# A nanobody against a ribosomal subunit interface protein

The target is a ribosomal subunit interface protein from Pseudomonadota, or possibly one domain of it. The site spans two helices, neighbouring strands and the loops beside them.

Target sequence: MQIQLNTDRNIHGDDRMAEIARGIVTAGLGSLAGRLTRVEVHLQDVNGHKGGPDDIRCAMEARPEGLQPLSVTETAASVEAALKGATAKLRRVLESTFGKHDTRHPH

Starting nanobody sequence: QVQLQESGGGLVQPGGSLTLSCAASGYTKRIFVYGWFRQAPGKENEGVAAIYVDFNATTYADSVKGRFTISRDNAKDTVYLRMNSLKPEDTAIYYCASTRRLSSKRSDMDYWGQGTQVTVSS

Predicted starting complex, target first:
């Protein structure tokens, strides 16, 4: 699974930030990560002002092997909460998607 | 106006300890990273430690790892550098810096303090 971090100009990240994001996504997806080729992570500081609630947006697009891409979005008060929340949403969508496909195409 | 004010520098013997403080004020935009940098006479400014605010995640220069600890009081907008086992090589002006970017690189810092002198000598 390849993880790509994209940020807007105002919150541009470094290699350390990419490492942090990768750790959060990998931990939150667990074994489901092995069924993905790529996850794109997009971070945006929506307001930029100090103290605003729910002003970090995280969008994730996952690319499962042999399936259409899946996308989720989470908005939160911090970068960490946005990353963790988006990962949790992605996990739920993947569990549902793989459950339906595994059931429809049993080995 | 954005202000970063360092304090806690001084003269200390080798093996001694100091804690530097950085009081931050005047921000109208969110700060994601605080860092400590130092410049010794005749040397380039170097990164010492940084803290990524949202994650409470830290990074350190190899030369200070295990001896220095960066921390932050979230409620007070104050960043600390606890320096233990100080060596003559640690003698420098120490600067607090902060940025609106998710980066600890010196070139990505938006705001700088005036610096505080740390001298490690017998």
């Amino acid at each position: 699974m390849q993880i790509q971090l994209n940020t807007d100009r105002n919150i541009h990240g470094d290699d350390r930030m990419a490492e942090i994001a990768r750790g959060i996504v990998t931990a939150g997806l667990g074994s489901l990560a092995g069924r993905l080729t790529r996850v794109e992570v997009h971070l945006q500081d929506v307001n930029g002002h100090k103290g605003g609630p729910d002003d970090i947006r995280c969008a994730m697009e996952a690319r499962p092997e042999g399936l259409q891409p899946l996308s989720v979005t989470e908005t939160a008060a911090s970068v960490e909460a946005a990353l963790k929340g988006a990962t949790a949403k992605l996990r739920r969508v993947l569990e549902s998607t793989f459950g339906k496909h595994d059931t429809r195409h049993p080995h | 106006q954005v202000q970063l004010q360092e304090s806690g520098g001084g003269l200390v013997q080798p093996g001694g300890s100091l804690t530097l403080s950085c009081a931050a004020s005047g921000y109208t935009k969110r700060i994601f990273v605080y860092g400590w940098f130092r410049q010794a006479p005749g040397k380039e400014n170097e990164g010492v430690a940084a803290i990524y605010v949202d994650f409470n995640a830290t990074t350190y220069a190899d030369s200070v790892k295990g001896r220095f600890t960066i921390s932050r009081d979230n409620a007070k907008d104050t960043v600390y550098l606890r320096m233990n086992s100080l060596k003559p090589e640690d003698t420098a002006i120490y600067y607090c810096a902060s940025t609106r970017r998710l980066s600890s690189k010196r070139s990505d810092m938006d705001y700088w303090g005036q610096g505080t002198q740390v001298t490690v000598s017998s």

Residues are numbered sequentially along each chain, without an antibody numbering scheme. All structures and binding outcomes here are predictions, with no affinity measurements behind them. Each mutant is made from, and compared with, the best design so far, called the reference.

## Contacts across the three binding loops

R30Y, in the nanobody's CDR1, makes the modelled interface deteriorate sharply. The original arginine forms a salt bridge with target Asp55, lies against Ile56 and hydrogen-bonds to the backbones of Gly48 and Ala77. The mutant has no reliable pose, plausibly because tyrosine cannot supply the positive charge.

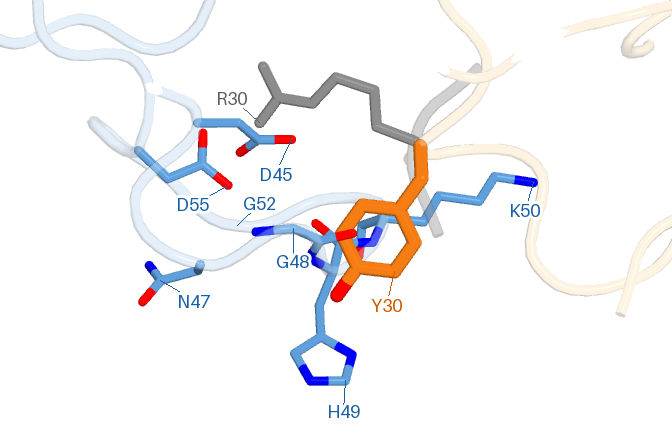
R30Y laid onto the reference pose near target Asp45, Gly48 and Asp55, with the old side chain gray, the new one orange and target residues blue. Dashes in these pictures mark polar contacts in a single prediction; some don't hold up in repeat predictions, and the text doesn't count them.

D54N, in CDR2, has a strongly negative predicted effect. The binder's aspartate rests on target Ser78 and Val79 and hydrogen-bonds to the Val79 backbone. Asparagine is similar in size but neutral, and the contacts do not explain why the model can no longer place the binder.

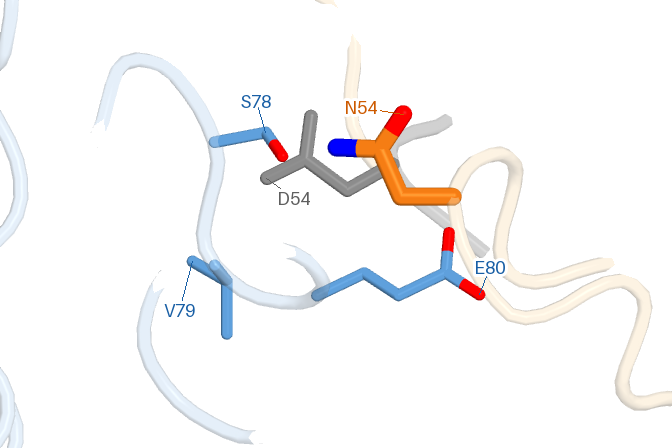
D54N beside target Ser78, Val79 and Glu80.

S104E, in CDR3, is expected to reduce affinity greatly. The serine's backbone hydrogen-bonds to target Asp14. Glutamate would bring a second negative charge close to that aspartate, and repulsion may be why no convincing complex emerges.

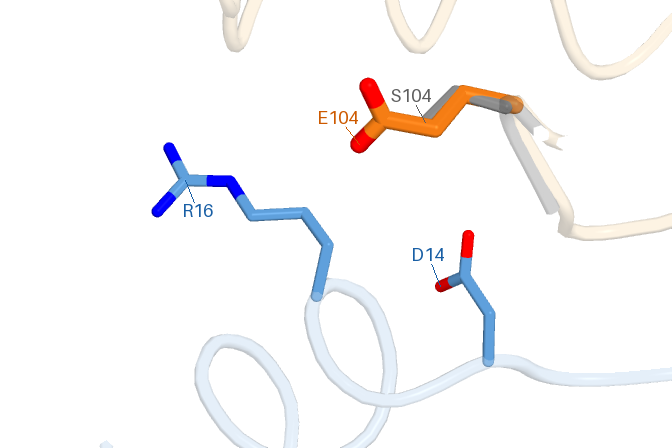
S104E near target Asp14 and Arg16.

Y52W+F55P, both in CDR2, is far less likely to bind, by the model. Binder Tyr52 hydrogen-bonds to target Asp14 and leans on Arg16, while Phe55 covers Met17, Ile20, Ile24, Val79, Glu80 and Leu83 on the target's helices. Tryptophan removes a hydroxyl and proline constrains the loop, so either could account for the uncertain placement.

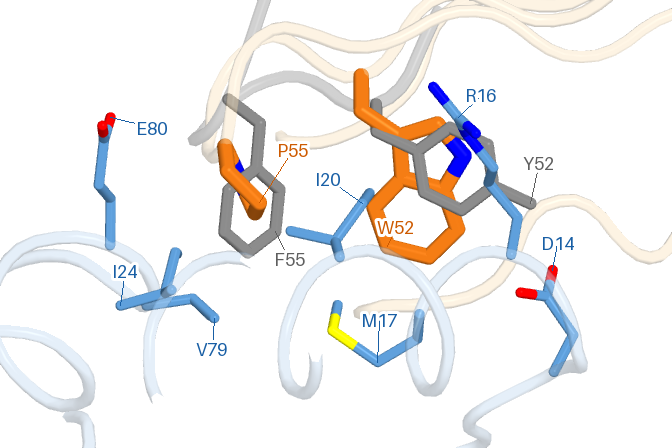
Y52W+F55P with target Asp14, Arg16, Met17, Ile20 and Val79.

With F55Y alone, predicted binding is also much weaker, and no dependable pose remains. The only addition is a hydroxyl, which may be too polar or too bulky for the largely hydrophobic patch that phenylalanine occupies.

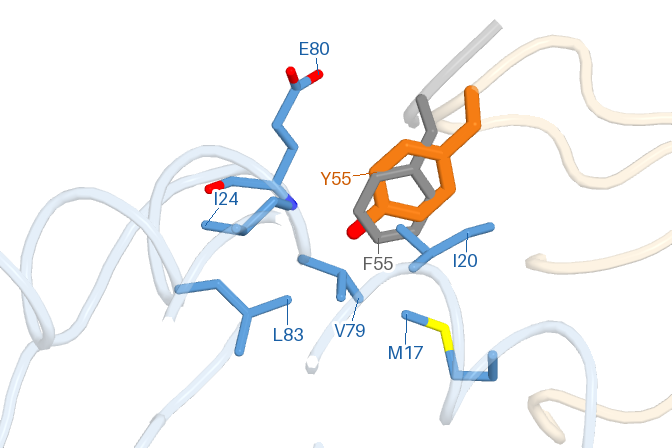
F55Y among target Met17, Ile20, Ile24, Val79 and Leu83.

R30L has a large negative predicted effect. Leucine could in principle pack against target Ile56, but it cannot pair with Asp55. The model finds no settled pose, suggesting that packing alone is insufficient here.

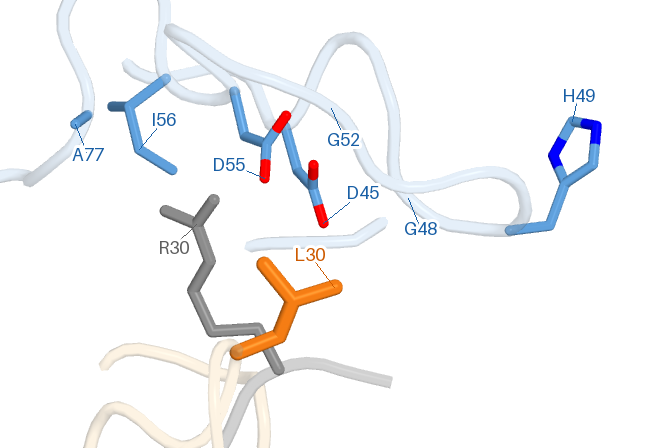
R30L near target Asp55, Ile56 and Ala77.

## The helical face and the loop beside it

K29R+F55L is expected to enhance affinity, and this mutant becomes the reference. In CDR1, Arg29 only grazes target Gly48 and Lys50, as the lysine did. Leu55 keeps contact with target Met17, Ile20 and Glu80 but covers less of the helices than phenylalanine, and binder Asp54 loses its hold on Val79. A smaller nonpolar side chain may fit more comfortably, but the contacts show no obvious gain, and neither mutation can be credited separately.

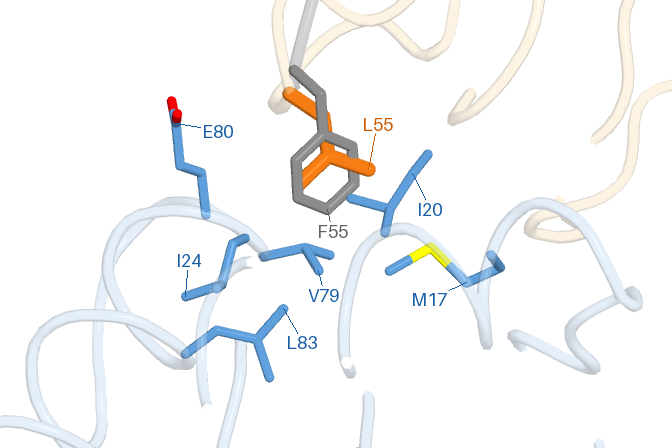
The F55L mutation facing target Met17, Ile20 and Glu80.

S103R, in CDR3, weakens predicted binding. Serine touches only target Asp14, whereas arginine also reaches His12 and Gly13 and hydrogen-bonds to the Gly13 backbone. Binder Asp54 gains contacts with target Val79 and Glu80 too. These additions do not explain the result: a design with more contacts can still fare worse.

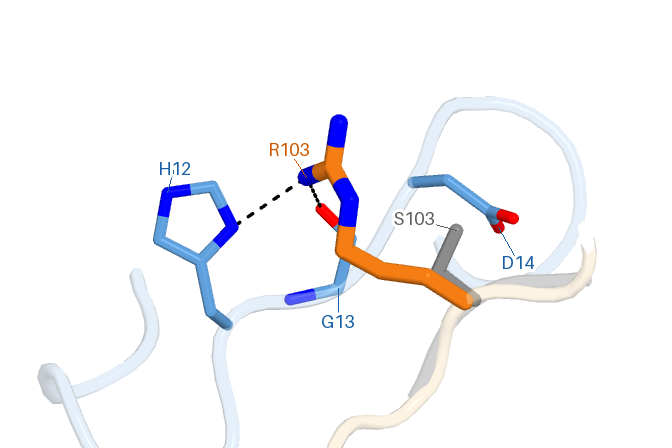
S103R beside target His12, Gly13 and Asp14.

## CDR1 and the acidic surface

Under R30G, the modelled interface deteriorates severely and the pose becomes unreliable. Glycine removes the side chain that meets target Asp55 and Ile56, and may also loosen CDR1.

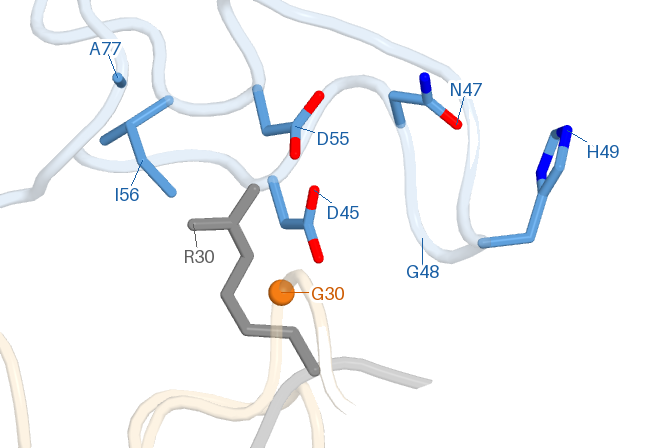
R30G near target Gly48, Asp55 and Ile56.

R30W is likewise much less likely to bind, by the model, which cannot dock it with confidence. Tryptophan offers a broad surface and a hydrogen-bond donor, but apparently neither replaces arginine's charge.

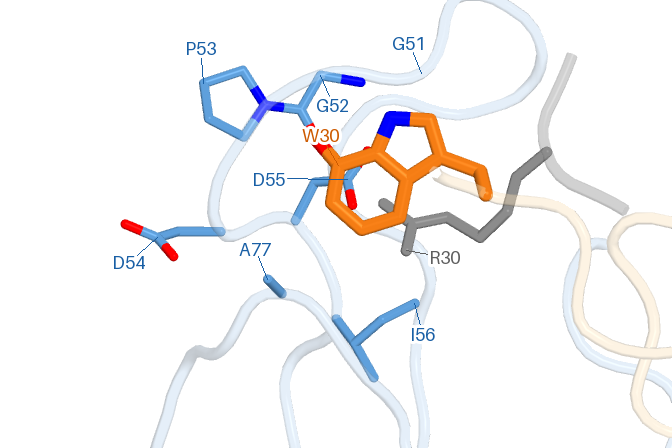
R30W near target Asp54, Asp55 and Ile56.

R30L, now made on the reference carrying Arg29 and Leu55, again gives far weaker predicted binding and no credible pose. The neighbouring arginine does not compensate. Small, aliphatic and aromatic replacements all fare alike, which points to a need for positive charge at binder position 30.

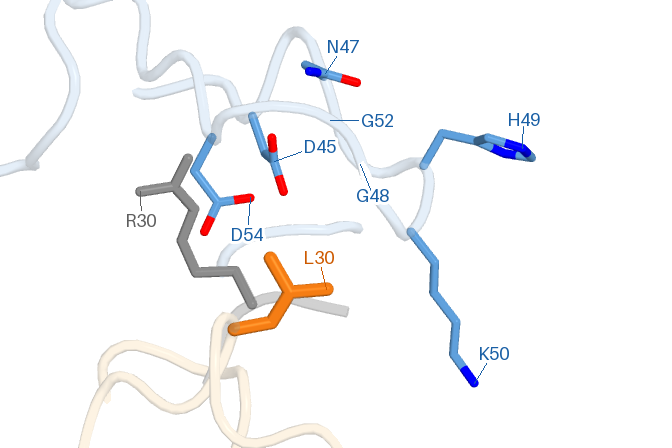
R30L near target Asp45, Gly48 and Asp54.

## CDR3 and CDR2, from loop to helices

The predicted effect of R101H, in CDR3, is positive, and the mutation is carried forward. Arginine simply rests against target His12. Histidine packs against both Ile11 and His12 and hydrogen-bonds to the His12 backbone. Binder Asp108 also gains a hydrogen bond to His12, although Leu102 loses contact with target Val79. The compact ring seems to let CDR3 fit this loop more closely.

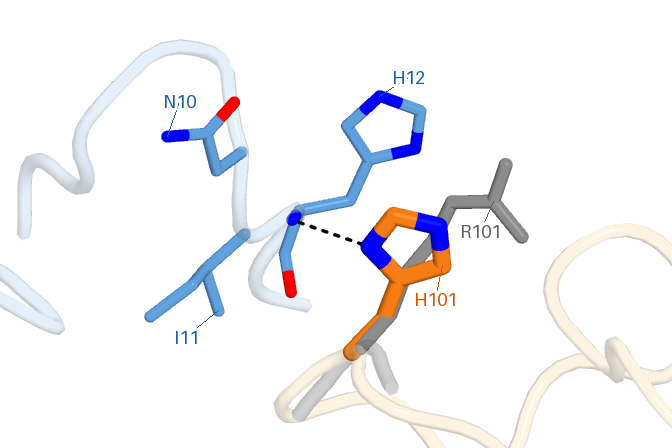
R101H with target Asn10, Ile11 and His12.

L55M leaves predicted binding essentially unchanged, so leucine stays. In this comparison both side chains contact target Met17, Ile20, Val79 and Glu80, consistent with a patch that accepts either flexible nonpolar group.

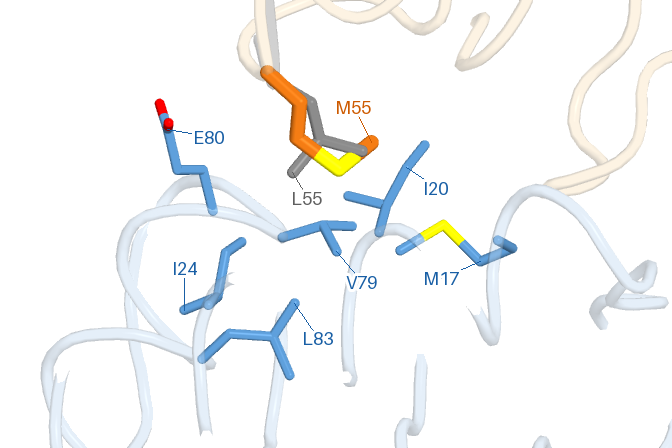
L55M facing target Met17, Ile20, Val79 and Glu80.

H101R+S104E is expected to reduce affinity drastically. It gives up the histidine that fits against target Ile11 and His12, along with the serine that now bonds to Asp14 through both backbone and side chain. No trustworthy pose results. Glutamate is the likelier cause, since earlier designs dock with Arg101 and S104E alone already disrupts the modelled complex.

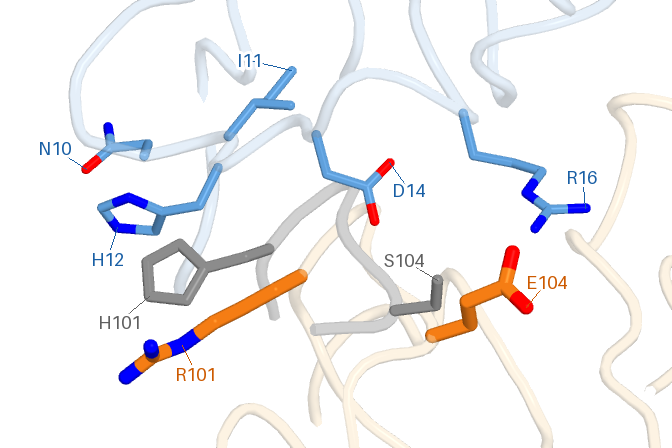
H101R+S104E with target Ile11, His12, Asp14 and Arg16.

L102N, in CDR3, makes the modelled interface deteriorate. Asparagine preserves the backbone hydrogen bonds to target His12 and Asp14 and still touches Met17, but loses leucine's packing against Ile11 and Leu43. CDR2 gains contacts with target Glu80, while binder Arg30 lets go of target Gly48, and binder Phe32 of Asp45 and Ile56. A polar amide appears poorly suited to this hydrophobic spot.

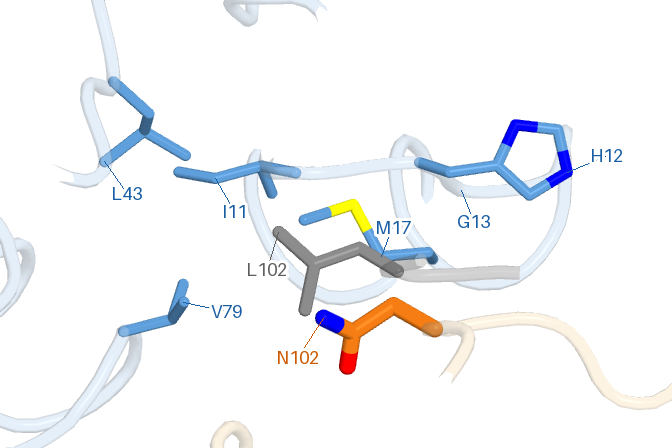
L102N among target Ile11, His12, Met17 and Leu43.

D108A, also in CDR3, is less likely to bind, by the model. The aspartate touches and hydrogen-bonds to target His12, whereas alanine makes no lasting contact. A salt bridge from framework Asp77 to target Lys50 disappears as well. The result suggests that Asp108 helps hold His12 in place.

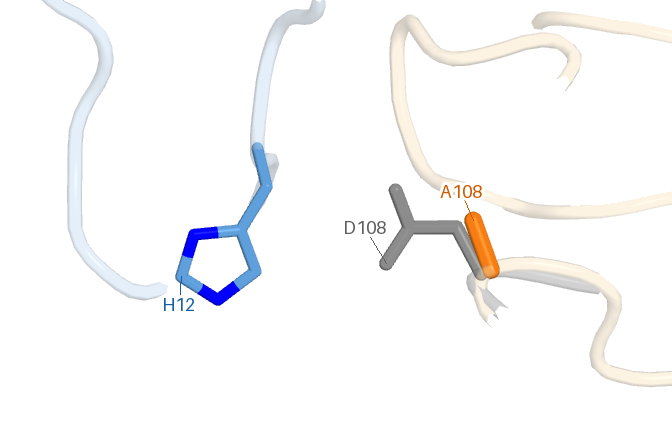
D108A beside target His12.

For T58D+S103R, predicted binding is much weaker. In CDR2, the Thr58 backbone hydrogen-bonds to target Arg16, but aspartate makes no stable contact despite its complementary charge. Arg103 again spreads over target His12, Gly13 and Asp14. Elsewhere, the salt bridges from binder Arg30 to target Asp55 and binder Asp77 to target Lys50 vanish, as does binder Phe32's contact with Asp45. S103R alone did less harm on an earlier reference, so T58D may contribute, though it is never tested separately.

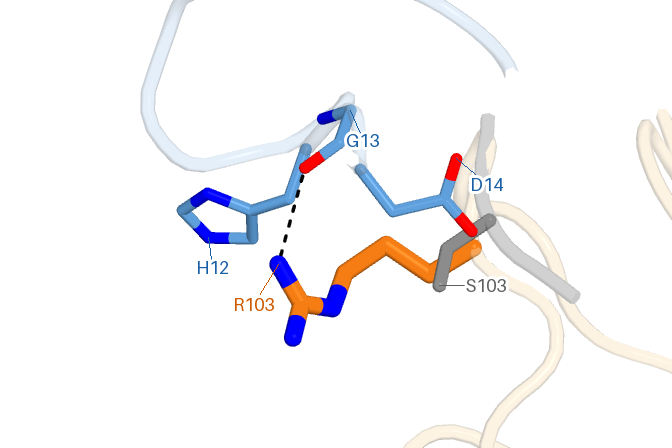
The S103R mutation of this pair, beside target His12, Gly13 and Asp14.

With D54V, the modelled interface improves, giving a new reference. The binder's aspartate now touches only target Ser78, whereas valine packs against Met17, Ile20, Val79 and Glu80. Nonpolar packing is the probable advantage, and one that the earlier asparagine would not provide. CDR1 also rearranges: binder Tyr27 hydrogen-bonds to target Asp54 and Arg29 forms a salt bridge with it, while Arg30 releases target Gly48, Asp55 and Ala77.

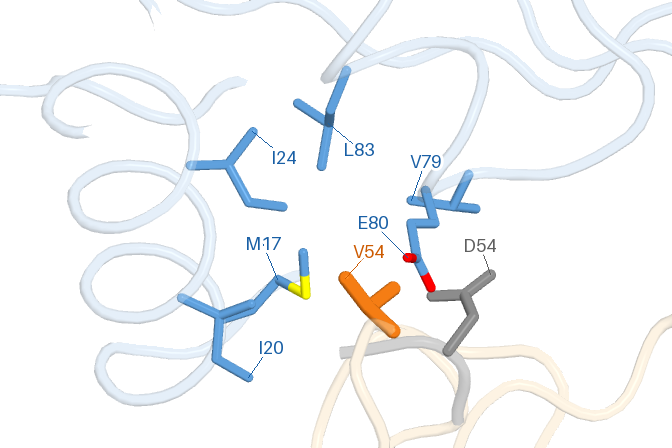
D54V, with the previous binder laid onto the new pose, near target Met17, Ile20, Val79 and Glu80.

S103P has a strongly negative predicted effect and leaves the pose unresolved. The serine touches target Asp14 and lies between binder residues whose backbones bond to that aspartate. Proline may distort this stretch of CDR3. Together with the arginine result, this suggests a preference for a small residue that leaves the backbone free.

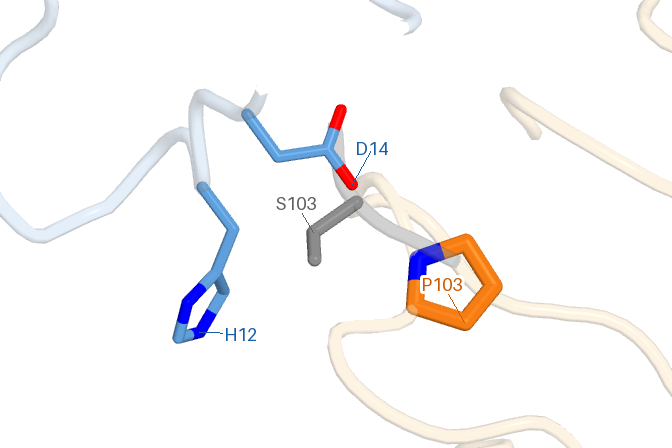
S103P near target His12 and Asp14.

## What the target wants from a binder

The best design carries K29R+D54V+F55L+R101H. It is far more likely to bind than the starting nanobody, by the model, although confidence in its interface is only moderate.

Final nanobody sequence: QVQLQESGGGLVQPGGSLTLSCAASGYTRRIFVYGWFRQAPGKENEGVAAIYVVLNATTYADSVKGRFTISRDNAKDTVYLRMNSLKPEDTAIYYCASTRHLSSKRSDMDYWGQGTQVTVSS

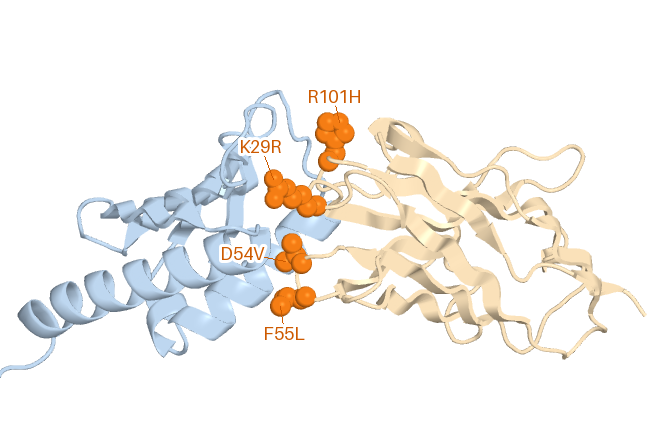
The final complex, with the target pale blue, the binder pale orange and side chains that differ from the start shown as orange spheres.

On the target's acidic surface, the predictions favor positive charge. Binder Arg30 ends up forming salt bridges with target Asp45 and Asp54, and Arg29 also pairs with Asp54. Although Arg30 changes partners, none of its uncharged replacements is tolerated.

On the helices, around target Met17, Ile20, Ile24 and Val79, they favor nonpolar side chains of modest size: valine at binder position 54 and leucine at 55, where methionine did equally well before valine was introduced. Asparagine at 54 and tyrosine at 55 are best avoided.

Along the target loop from Asn10 to Asp14, they favor a close fit with backbone hydrogen bonds. The binder uses His101 and Asp108 to hold target His12, hydrophobic Leu102 to pack against Ile11 and Met17, and small serines at 103 and 104 to meet Asp14. The predictions argue against a polar amide at 102, arginine or proline at 103, glutamate at 104 and alanine at 108.